Designing a minibinder against an actinomycete DUF4262 protein

A proline, flanked by others in an unusually proline-rich loop, gave this site its character. It belonged to our target, a DUF4262 domain-containing protein from Actinomycetes, and the starting design was a 91-residue minibinder with two helices joined by a long loop.

Target sequence: MSAHQPTCPCVICQDHGDRDQFDATDRNTIGHVEEHGWSVVQIPEDDLGPGWAFTVGLWHSHRQPELAIFGLEIDTMKACLNTLGGQTADGWPPEPDHERSHIIDGDPVLFKTIEPRWYKAFFGSAIAFYRRPPIPFIQVLWADSHERFPTDSECEPTARDRQPSLWLRPDQHPRGVWTQDL

Starting sequence: DDRSPESFAQFLEEFLQEFKEYIEELMEDARKGKKGGKNSRFRQGYFFDDEEWIEEIEENLEDFEEWMKFYMHEFERRRHGDKDKGHDKDQ

Co-folded model of the target and the binder:
């Protein structure tokens, strides 16, 4: 209870009255945040579209945005987020609109701000963990075979179509797999 | 870059403003009896309706704004005060 520092609103830092109702997933997320500073939530690909992964805990531990990545193999996405999480813990957090090398087998990534209207669609576990107002997210974009990101109109479909454009509001996003339940 | 502290503060301000606009849209939709889209049916994730979401956000928005002001002040204090930036992370 620091009187001159606002407290993180998450379930670790504040008692919201339901700690005895946490299930195994909640406890696993909390355990990873307490032990490593963040947890990586993994959503596998299915018939509705590509999978994604995101962090929970970078705001709690470091007051930096959570990270999300879409459209790669699940273990690759987890490794990418853990590398970036470690860099964040070391004082080198992602910055929007910047590229960073050597994150995915030497290929660059690009960071873009996630527009908040997407949060309920993709980041429910982070909402459940923080319980309180929105924690900012940054999308980690990966490139096609020519180092073009989905922000480039010449980006190959195999990279472009597997990643949503979450820096756009949903009503400005092309209709498709990412907007079908909005 | 030397715009990092100012760009992060601007990022947080823009995020907060965009989020406030989103809340206004949700409240207007709720007032009209319109339900939002299915936010977690698309993927596995957390389920709750728009009224729960709005209530959680409204309840904590003032705390978030206060936190942002404190965070921006701490960035400015560290950037202008006395800083050995290269030593902050090795503790």
């Amino acid at each position: 209870m620091s009187a001159h520092q606002p407290t993180c609103p998450c379930v670790i830092c504040q008692d919201h009255g339901d700690r005895d109702q946490f299930d195994a997933t909640d406890r696993n997320t909390i355990g990873h945040v307490e032990e490593h500073g963040w947890s990586v939530v993994q959503i596998p690909e299915d018939d509705l579209g590509p999978g994604w992964a995101f962090t929970v805990g970078l705001w709690h531990s470091h007051r930096q945005p959570e990270l999300a990545i879409f459209g790669l193999e699940i273990d690759t996405m987890k490794a990418c987020l853990n590398t970036l999480g470690g860099q964040t813990a070391d004082g080198w957090p992602p910055e929007p609109d910047h590229e960073r090398s050597h994150i995915i087998d030497g290929d660059p990534v690009l960071f873009k701000t996630i527009e908040p209207r997407w949060y309920k669609a993709f980041f429910g576990s982070a909402i459940a963990f923080y319980r309180r107002p929105p924690i900012p997210f940054i999308q980690v974009l990966w490139a096609d075979s020519h180092e073009r990101f989905p922000t480039d109109s010449e980006c190959e479909p195999t990279a472009r179509d597997r990643q949503p454009s979450l820096w756009l509001r949903p009503d400005q996003h092309p209709r498709g797999v990412w907007t079908q339940d909005l | 870059d030397d715009r990092s502290p100012e760009s992060f503060a601007q990022f947080l301000e823009e995020f907060l403003q965009e989020f406030k606009e989103y809340i206004e849209e949700l409240m207007e939709d709720a007032r009209k009896g319109k339900k939002g889209g299915k936010n977690s049916r698309f993927r596995q994730g957390y389920f709750f309706d728009d009224e729960e979401w709005i209530e959680e956000i409204e309840e904590n928005l003032e705390d978030f704004e206060e936190w942002m002001k404190f965070y921006m002040h701490e960035f400015e204090r560290r950037r202008h005060g006395d800083k050995d930036k290269g030593h902050d992370k090795d503790q």

That proline was the target's Pro134, which sat with Pro133 and Pro136 against both binder helices. Computation, rather than experiment, supplied every structure and every verdict on whether binding rose, fell or held. Each variant was built on and compared with the template, the best design up to then. Throughout, substituted residues are the binder's, and the residues they touch are the target's.

1. We began with Phe15Met/Phe19Val/Asn60Trp. In the first helix, Phe15 lay against Pro116, Tyr119, Pro134 and Pro136, and Phe19 against Pro116 and Pro134; in the second, Asn60 hydrogen-bonded to Arg132 and touched Pro133. Predicted binding was essentially unchanged, so the template stayed. Met15 let go of Pro116, Val19 kept its partners, and Trp60 added a hydrogen bond to the Pro134 backbone. This patch seemed to accept various nonpolar shapes, though gains and losses may have cancelled.

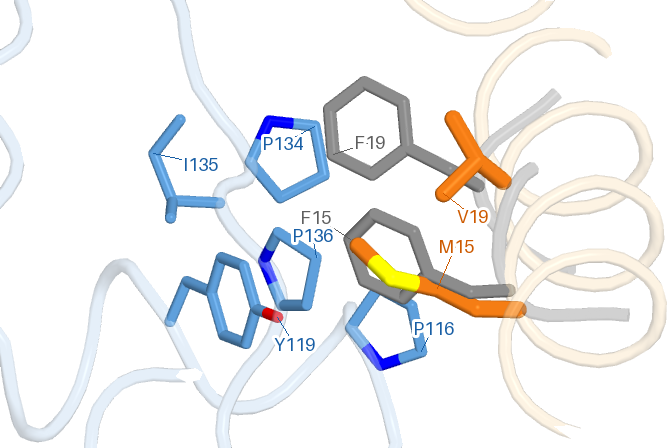
Phe15Met and Phe19Val near the target's Pro116, Tyr119 and Pro134, with old side chains gray, new ones orange and target residues blue. Throughout, dashed lines are the polar contacts of just the one model drawn; a bond that most other predictions lack is treated as absent in the text.

2. Next came Glu18Asn/Tyr22Val/Phe64Leu. Glu18, in the first helix, formed salt bridges with Arg117 and Arg169 while sitting near the like-charged Glu115. One turn along, Tyr22 rested on Arg117, and Phe64 in the second helix met Pro133. The combination was predicted to diminish binding and was dropped. Asn18 traded the salt bridges for a hydrogen bond to Glu115, Val22 still touched Arg117, and Leu64 moved to Pro134. Lost charge pairing or smaller nonpolar surfaces could have been responsible.

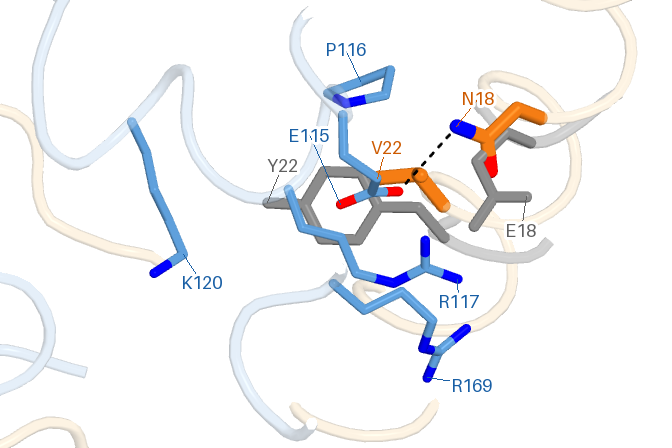
Glu18Asn and Tyr22Val beside the target's Glu115, Arg117 and Arg169.

3. Phe19Trp/Lys38Val changed the phenylalanine lying on Pro116 and Pro134, along with a loop lysine that had no steady partner. The pair was predicted to boost binding and became the template. The binder shifted, and Trp19 reached Tyr119 and Pro133 as well as the earlier prolines, while Val38 only grazed Lys120 and Asp181. Proline rings stack well on aromatic faces, so the broader indole was the likelier contributor, although it was not tested alone.

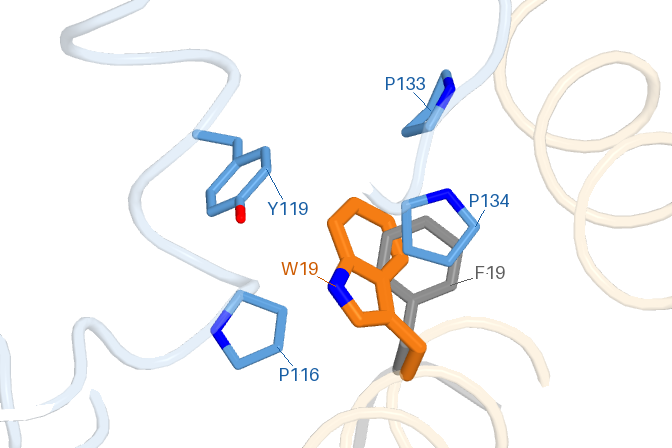
Phe19Trp among the target's Pro116, Tyr119, Pro133 and Pro134.

4. In Tyr22Ala/Arg43His/Glu59Pro, the tyrosine had been covering Pro116 and Arg117, the loop arginine had no lasting contact, and Glu59 in the second helix paired with Arg132. Binding was predicted to diminish, and we kept the template. In a shifted pose, Ala22 retained only Arg117, and neither His43 nor Pro59 held the target. A ring and a salt bridge were gone, and proline may also have strained the helix.

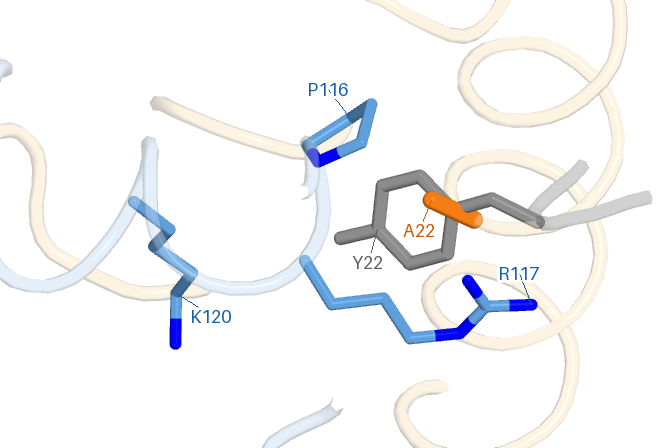
Tyr22Ala beside the target's Pro116, Arg117 and Lys120.

5. Tyr22His/Glu25Lys/Gly37Pro altered the same tyrosine, its helical neighbor that paired with Arg117 and Arg169, and a loop glycine that brushed Asp181. These substitutions were predicted to diminish binding sharply and were discarded. No reliable binding geometry emerged. Putting a positive charge opposite the arginines was a plausible cause, but the smaller ring or stiffer loop could have contributed.

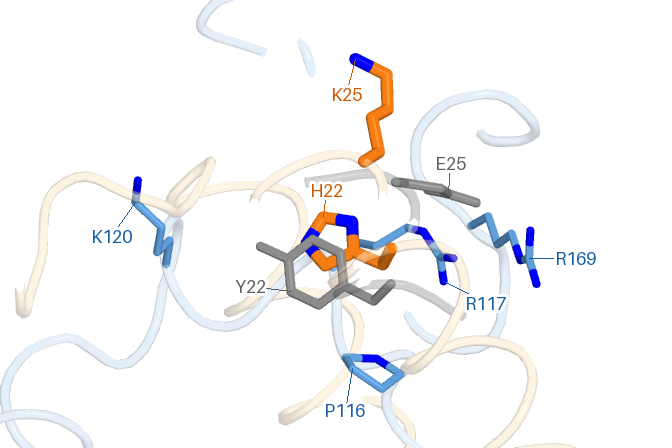
Tyr22His and Glu25Lys, overlaid on the earlier pose, with the target's Pro116, Arg117 and Arg169.

6. Then came Asn39Pro/Glu56Gln/Trp67Tyr. Asn39 in the loop touched Ala121; in the second helix, Glu56 paired with Arg132, and Trp67 lay against Pro6, Trp59 and Arg63. This set was predicted to boost binding, and it became the template. Tyr67 kept the same partners, while Pro39 and Gln56 made only glancing contact. Elsewhere, the binder's Phe64 gained Pro136 and its Asn60 bonded to the Pro134 backbone, though its Glu18 lost its salt bridges. Better seating of the second helix might explain the gain, but no single substitution could be credited.

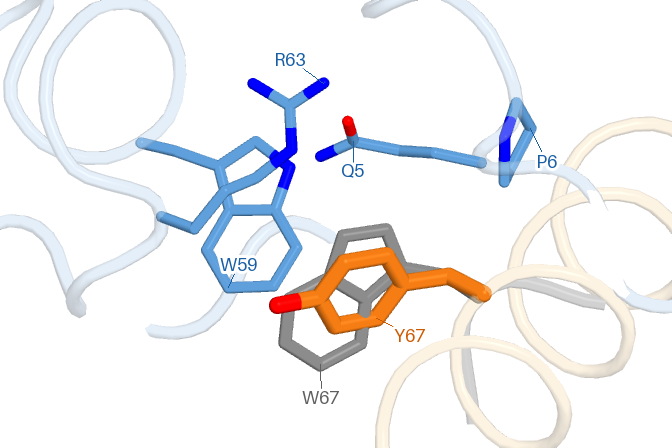
Trp67Tyr with the target's Gln5, Pro6, Trp59 and Arg63.

7. Arg3Tyr/Gln56Glu/Phe64Gly replaced an N-terminal arginine that hydrogen-bonded to Gln64 and touched Pro93, a glutamine skimming Arg131 through Pro133, and the ring resting on Trp59 and Pro136. A steep fall in binding was predicted, so none was kept. The pose moved: Tyr3 met Pro96 and Asp97, Glu56 did not recover its salt bridge, and Gly64 scarcely reached the prolines. The binder's Leu12 also lost Trp59. Removing the ring at position 64 probably hollowed out a hydrophobic cluster.

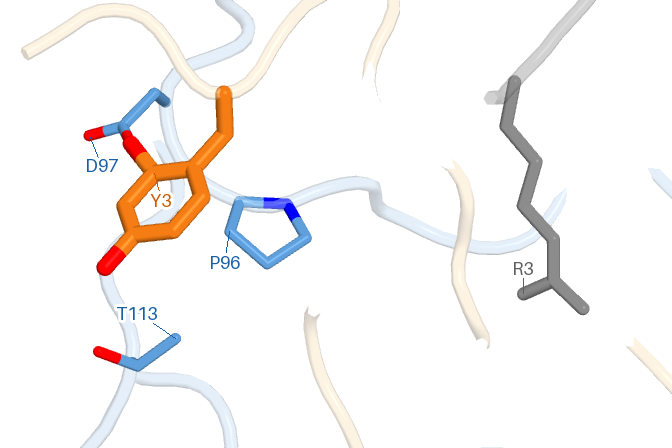
Arg3Tyr near the target's Pro96, Asp97 and Thr113, with the old binder overlaid on the new pose.

8. Arg3Asn/Tyr46Phe revisited the arginine at Gln64 and Pro93 and took the hydroxyl from a loop tyrosine lying on Ala128. The prediction was that binding would hold steady, and the template remained. Asn3 found Glu95, hydrogen-bonding through its backbone, and Phe46 stayed on Ala128. Neither the arginine nor the hydroxyl appeared essential.

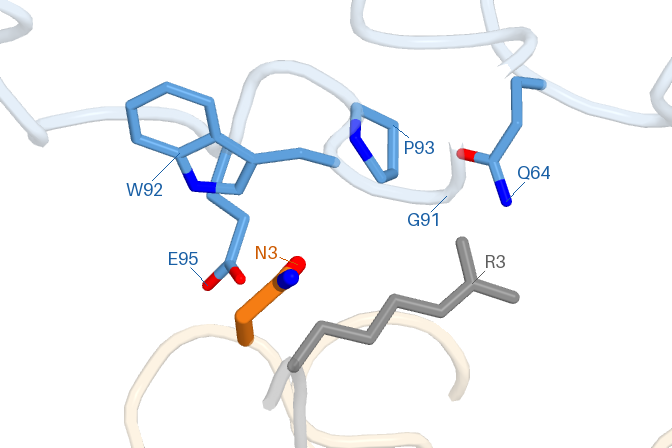
Arg3Asn near the target's Gln64, Pro93 and Glu95.

9. With Ser7Ala/Phe64Met/Phe70Met, we changed a first-helix serine that brushed Glu95 and two second-helix rings, Phe64 on Trp59 and Pro136, and Phe70 on Ala3, His4 and Gln5. Binding was predicted to be preserved, leaving the template in place. Ala7 still brushed Glu95, Met64 kept Trp59, and Met70 kept Gln5. Methionine's long, flexible side chain apparently supplied enough nonpolar contact.

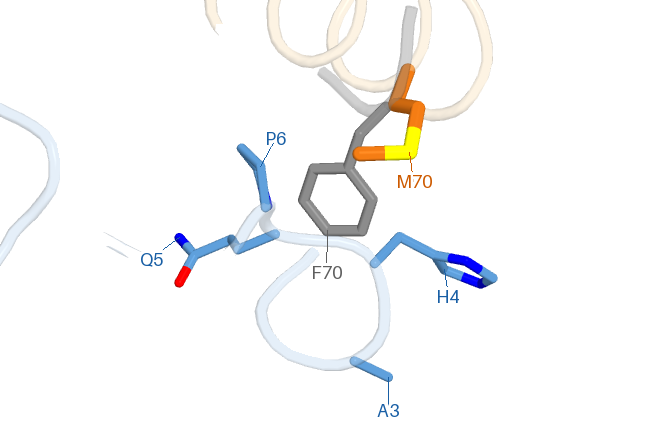
Phe70Met beside the target's Ala3, His4, Gln5 and Pro6.

10. Phe8Tyr/Glu18Tyr/Pro39Tyr introduced three tyrosines. In the first helix, Phe8 had rested on Gln64 and Pro65, and Glu18 on Pro116; in the loop, Pro39 had grazed Ala121, Trp178 and Asp181. The variant was predicted to diminish binding greatly and was set aside. Tyr8 hydrogen-bonded to the Arg63 backbone but left Pro65, Tyr18 added Thr113, and Tyr39 skimmed Lys120 and Leu182. The binder's Tyr46 lost Ala128. These modest changes did not explain so large a drop.

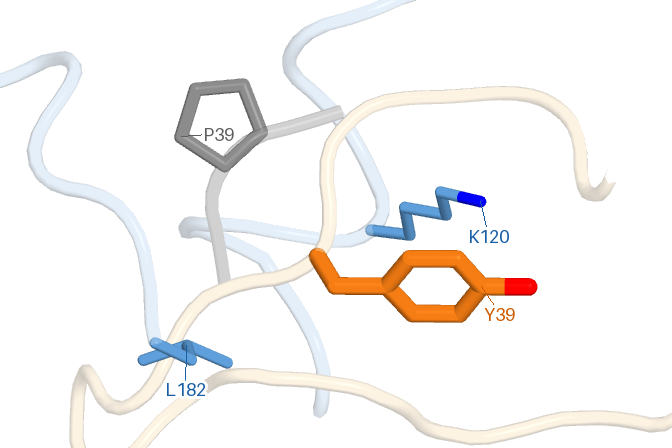
Pro39Tyr near the target's Lys120 and Leu182, with the old binder overlaid on the new pose.

11. Tyr22Ile/Trp53Gln exchanged a ring in each helix: Tyr22 on Pro116 and Arg117, and Trp53 on Lys120, Ile127 and Pro133. Predicted binding dropped severely, and the template stood. The complex could not be placed with confidence. Glutamine would poorly replace an indole spanning such nonpolar surfaces, though the loss of the tyrosine may have mattered too.

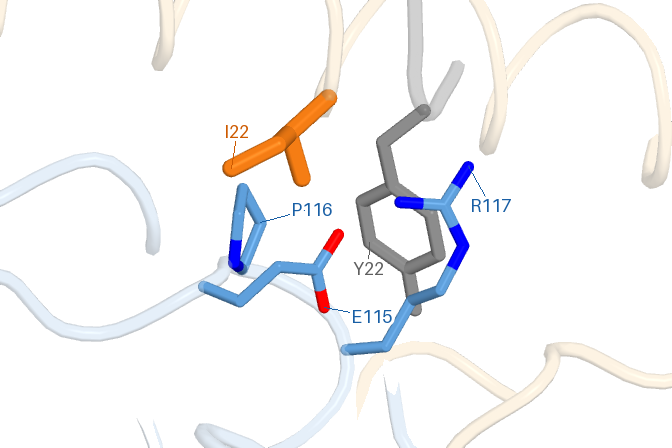
Tyr22Ile, overlaid on the earlier pose, with the target's Glu115, Pro116 and Arg117.

12. Arg41Trp/Gln44Thr/Gln56Tyr involved loop residues that touched Leu48 and Ile43, respectively, and the glutamine at the edge of Arg131 through Pro133. Together they were predicted to diminish binding markedly, and were not retained. Without a dependable pose the cause remained unclear; bulky rings may have crowded the interface or altered the loop.

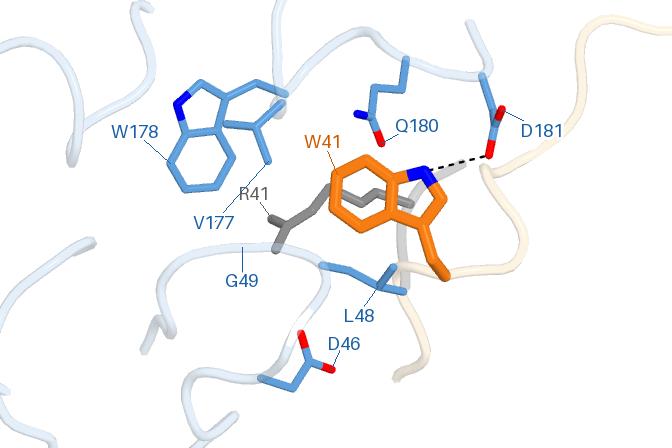
Arg41Trp with the target's Asp46, Leu48, Gly49 and Trp178.

13. In Ser40Leu/Asn60Gly/Met72Lys, the loop serine had only brushed Asp181. In the second helix, Asn60 had hydrogen-bonded to the backbones of Arg132 and Pro134, while Met72 had no stable contact. The three were predicted to boost binding and gave us a new template. Leu40 settled on Pro170 and Leu182, Gly60 hardly touched the target, and Lys72 remained free. The added hydrophobic patch plausibly helped, and the asparagine's hydrogen bonds seemed dispensable.

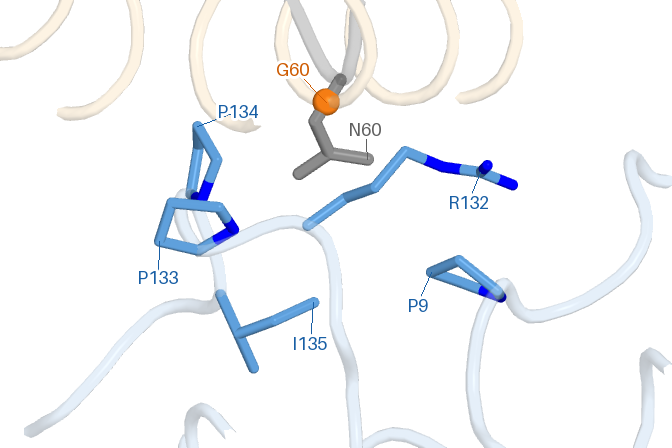
Asn60Gly beside the target's Arg132, Pro133 and Pro134.

14. Phe11Val/Trp53Gln/Leu61Trp reached both helices. Phe11 nestled among Pro65, Pro96, Thr113, Pro136 and Ile138, Trp53 spanned Lys120, Ile127 and Pro133, and Leu61 touched Pro134. A large loss of binding was predicted, so the template was unchanged. No trustworthy pose resulted. Trp53Gln had now appeared in two such variants, which made it a suspect, although valine could have underfilled its pocket and Trp61 could have crowded Pro134.

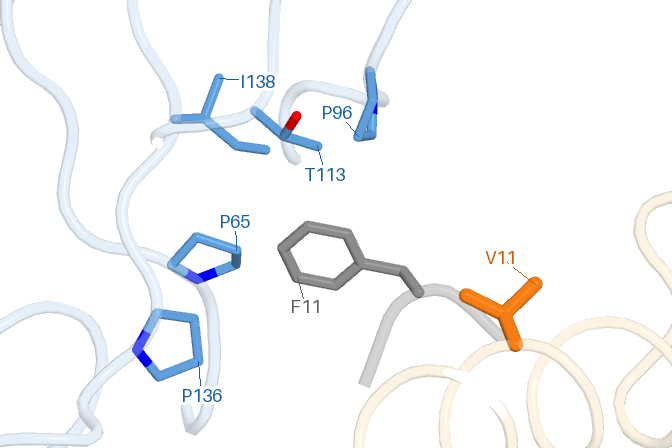
Phe11Val, overlaid on the earlier pose, among the target's Pro65, Pro96, Thr113, Pro136 and Ile138.

15. Phe42Gln/Phe64Met replaced a loop ring that grazed Ala121 and the helical ring on Trp59, Pro134 and Pro136. Binding was predicted to stay about level, and we retained the template. Gln42 lightly touched Lys120, Ala121, Phe122 and Gly124, while Met64 again held only Trp59. Position 42 seemed peripheral, and methionine once more appeared adequate at 64.

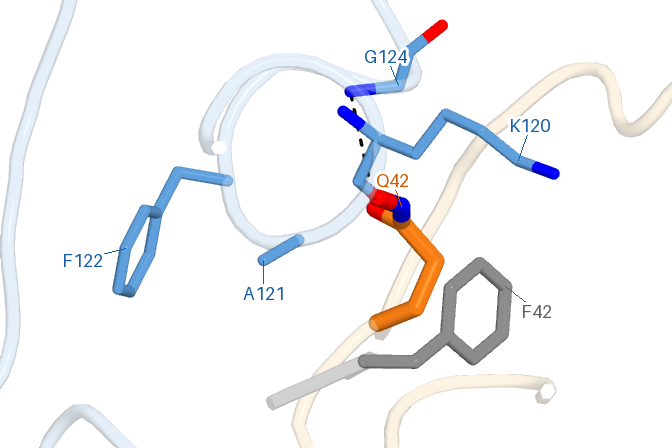
Phe42Gln near the target's Lys120, Ala121, Phe122 and Gly124.

The best design was variant 13, carrying Phe19Trp/Lys38Val/Asn39Pro/Ser40Leu/Glu56Gln/Asn60Gly/Trp67Tyr/Met72Lys. Its interface was modelled with confidence, and it was predicted to bind far better than the starting design.

Final sequence: DDRSPESFAQFLEEFLQEWKEYIEELMEDARKGKKGGVPLRFRQGYFFDDEEWIEQIEEGLEDFEEYMKFYKHEFERRRHGDKDKGHDKDQ

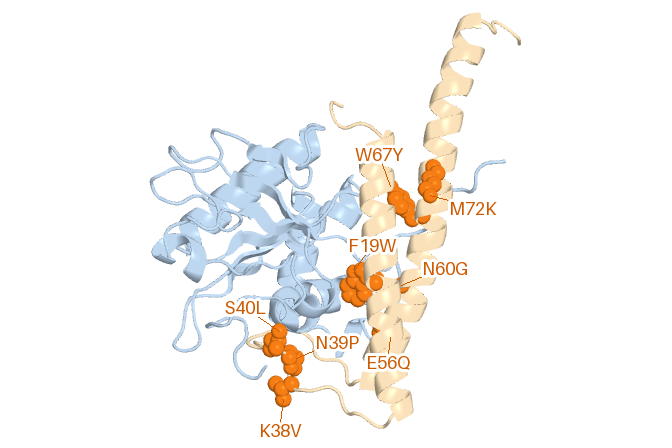
The final complex, with the target pale blue, the binder pale orange and side chains differing from the start as orange spheres.

What, then, did this target want? The predictions favored broad nonpolar side chains over its prolines: the binder's Phe11 in the pocket by Pro65 and Ile138, Trp19 across Pro116 and Pro134, Tyr22 on Pro116 and Arg117, and Trp53 between Ile127 and Pro133. They also favored phenylalanine or methionine at binder position 64, tyrosine at 67, and leucine at 40 against the target's Pro170 and Leu182. Acidic binder residues at 25, 59 and 63 complemented the target's arginines, whereas positions 3, 42 and 60 tolerated quite different side chains.

The predictions disfavored shrinking the rings at binder positions 11, 22 and 53, emptying position 64, placing a positive charge at 25, and adding bulky aromatics at 39 or 41. Because substitutions always came in groups, each of these preferences remained an inference.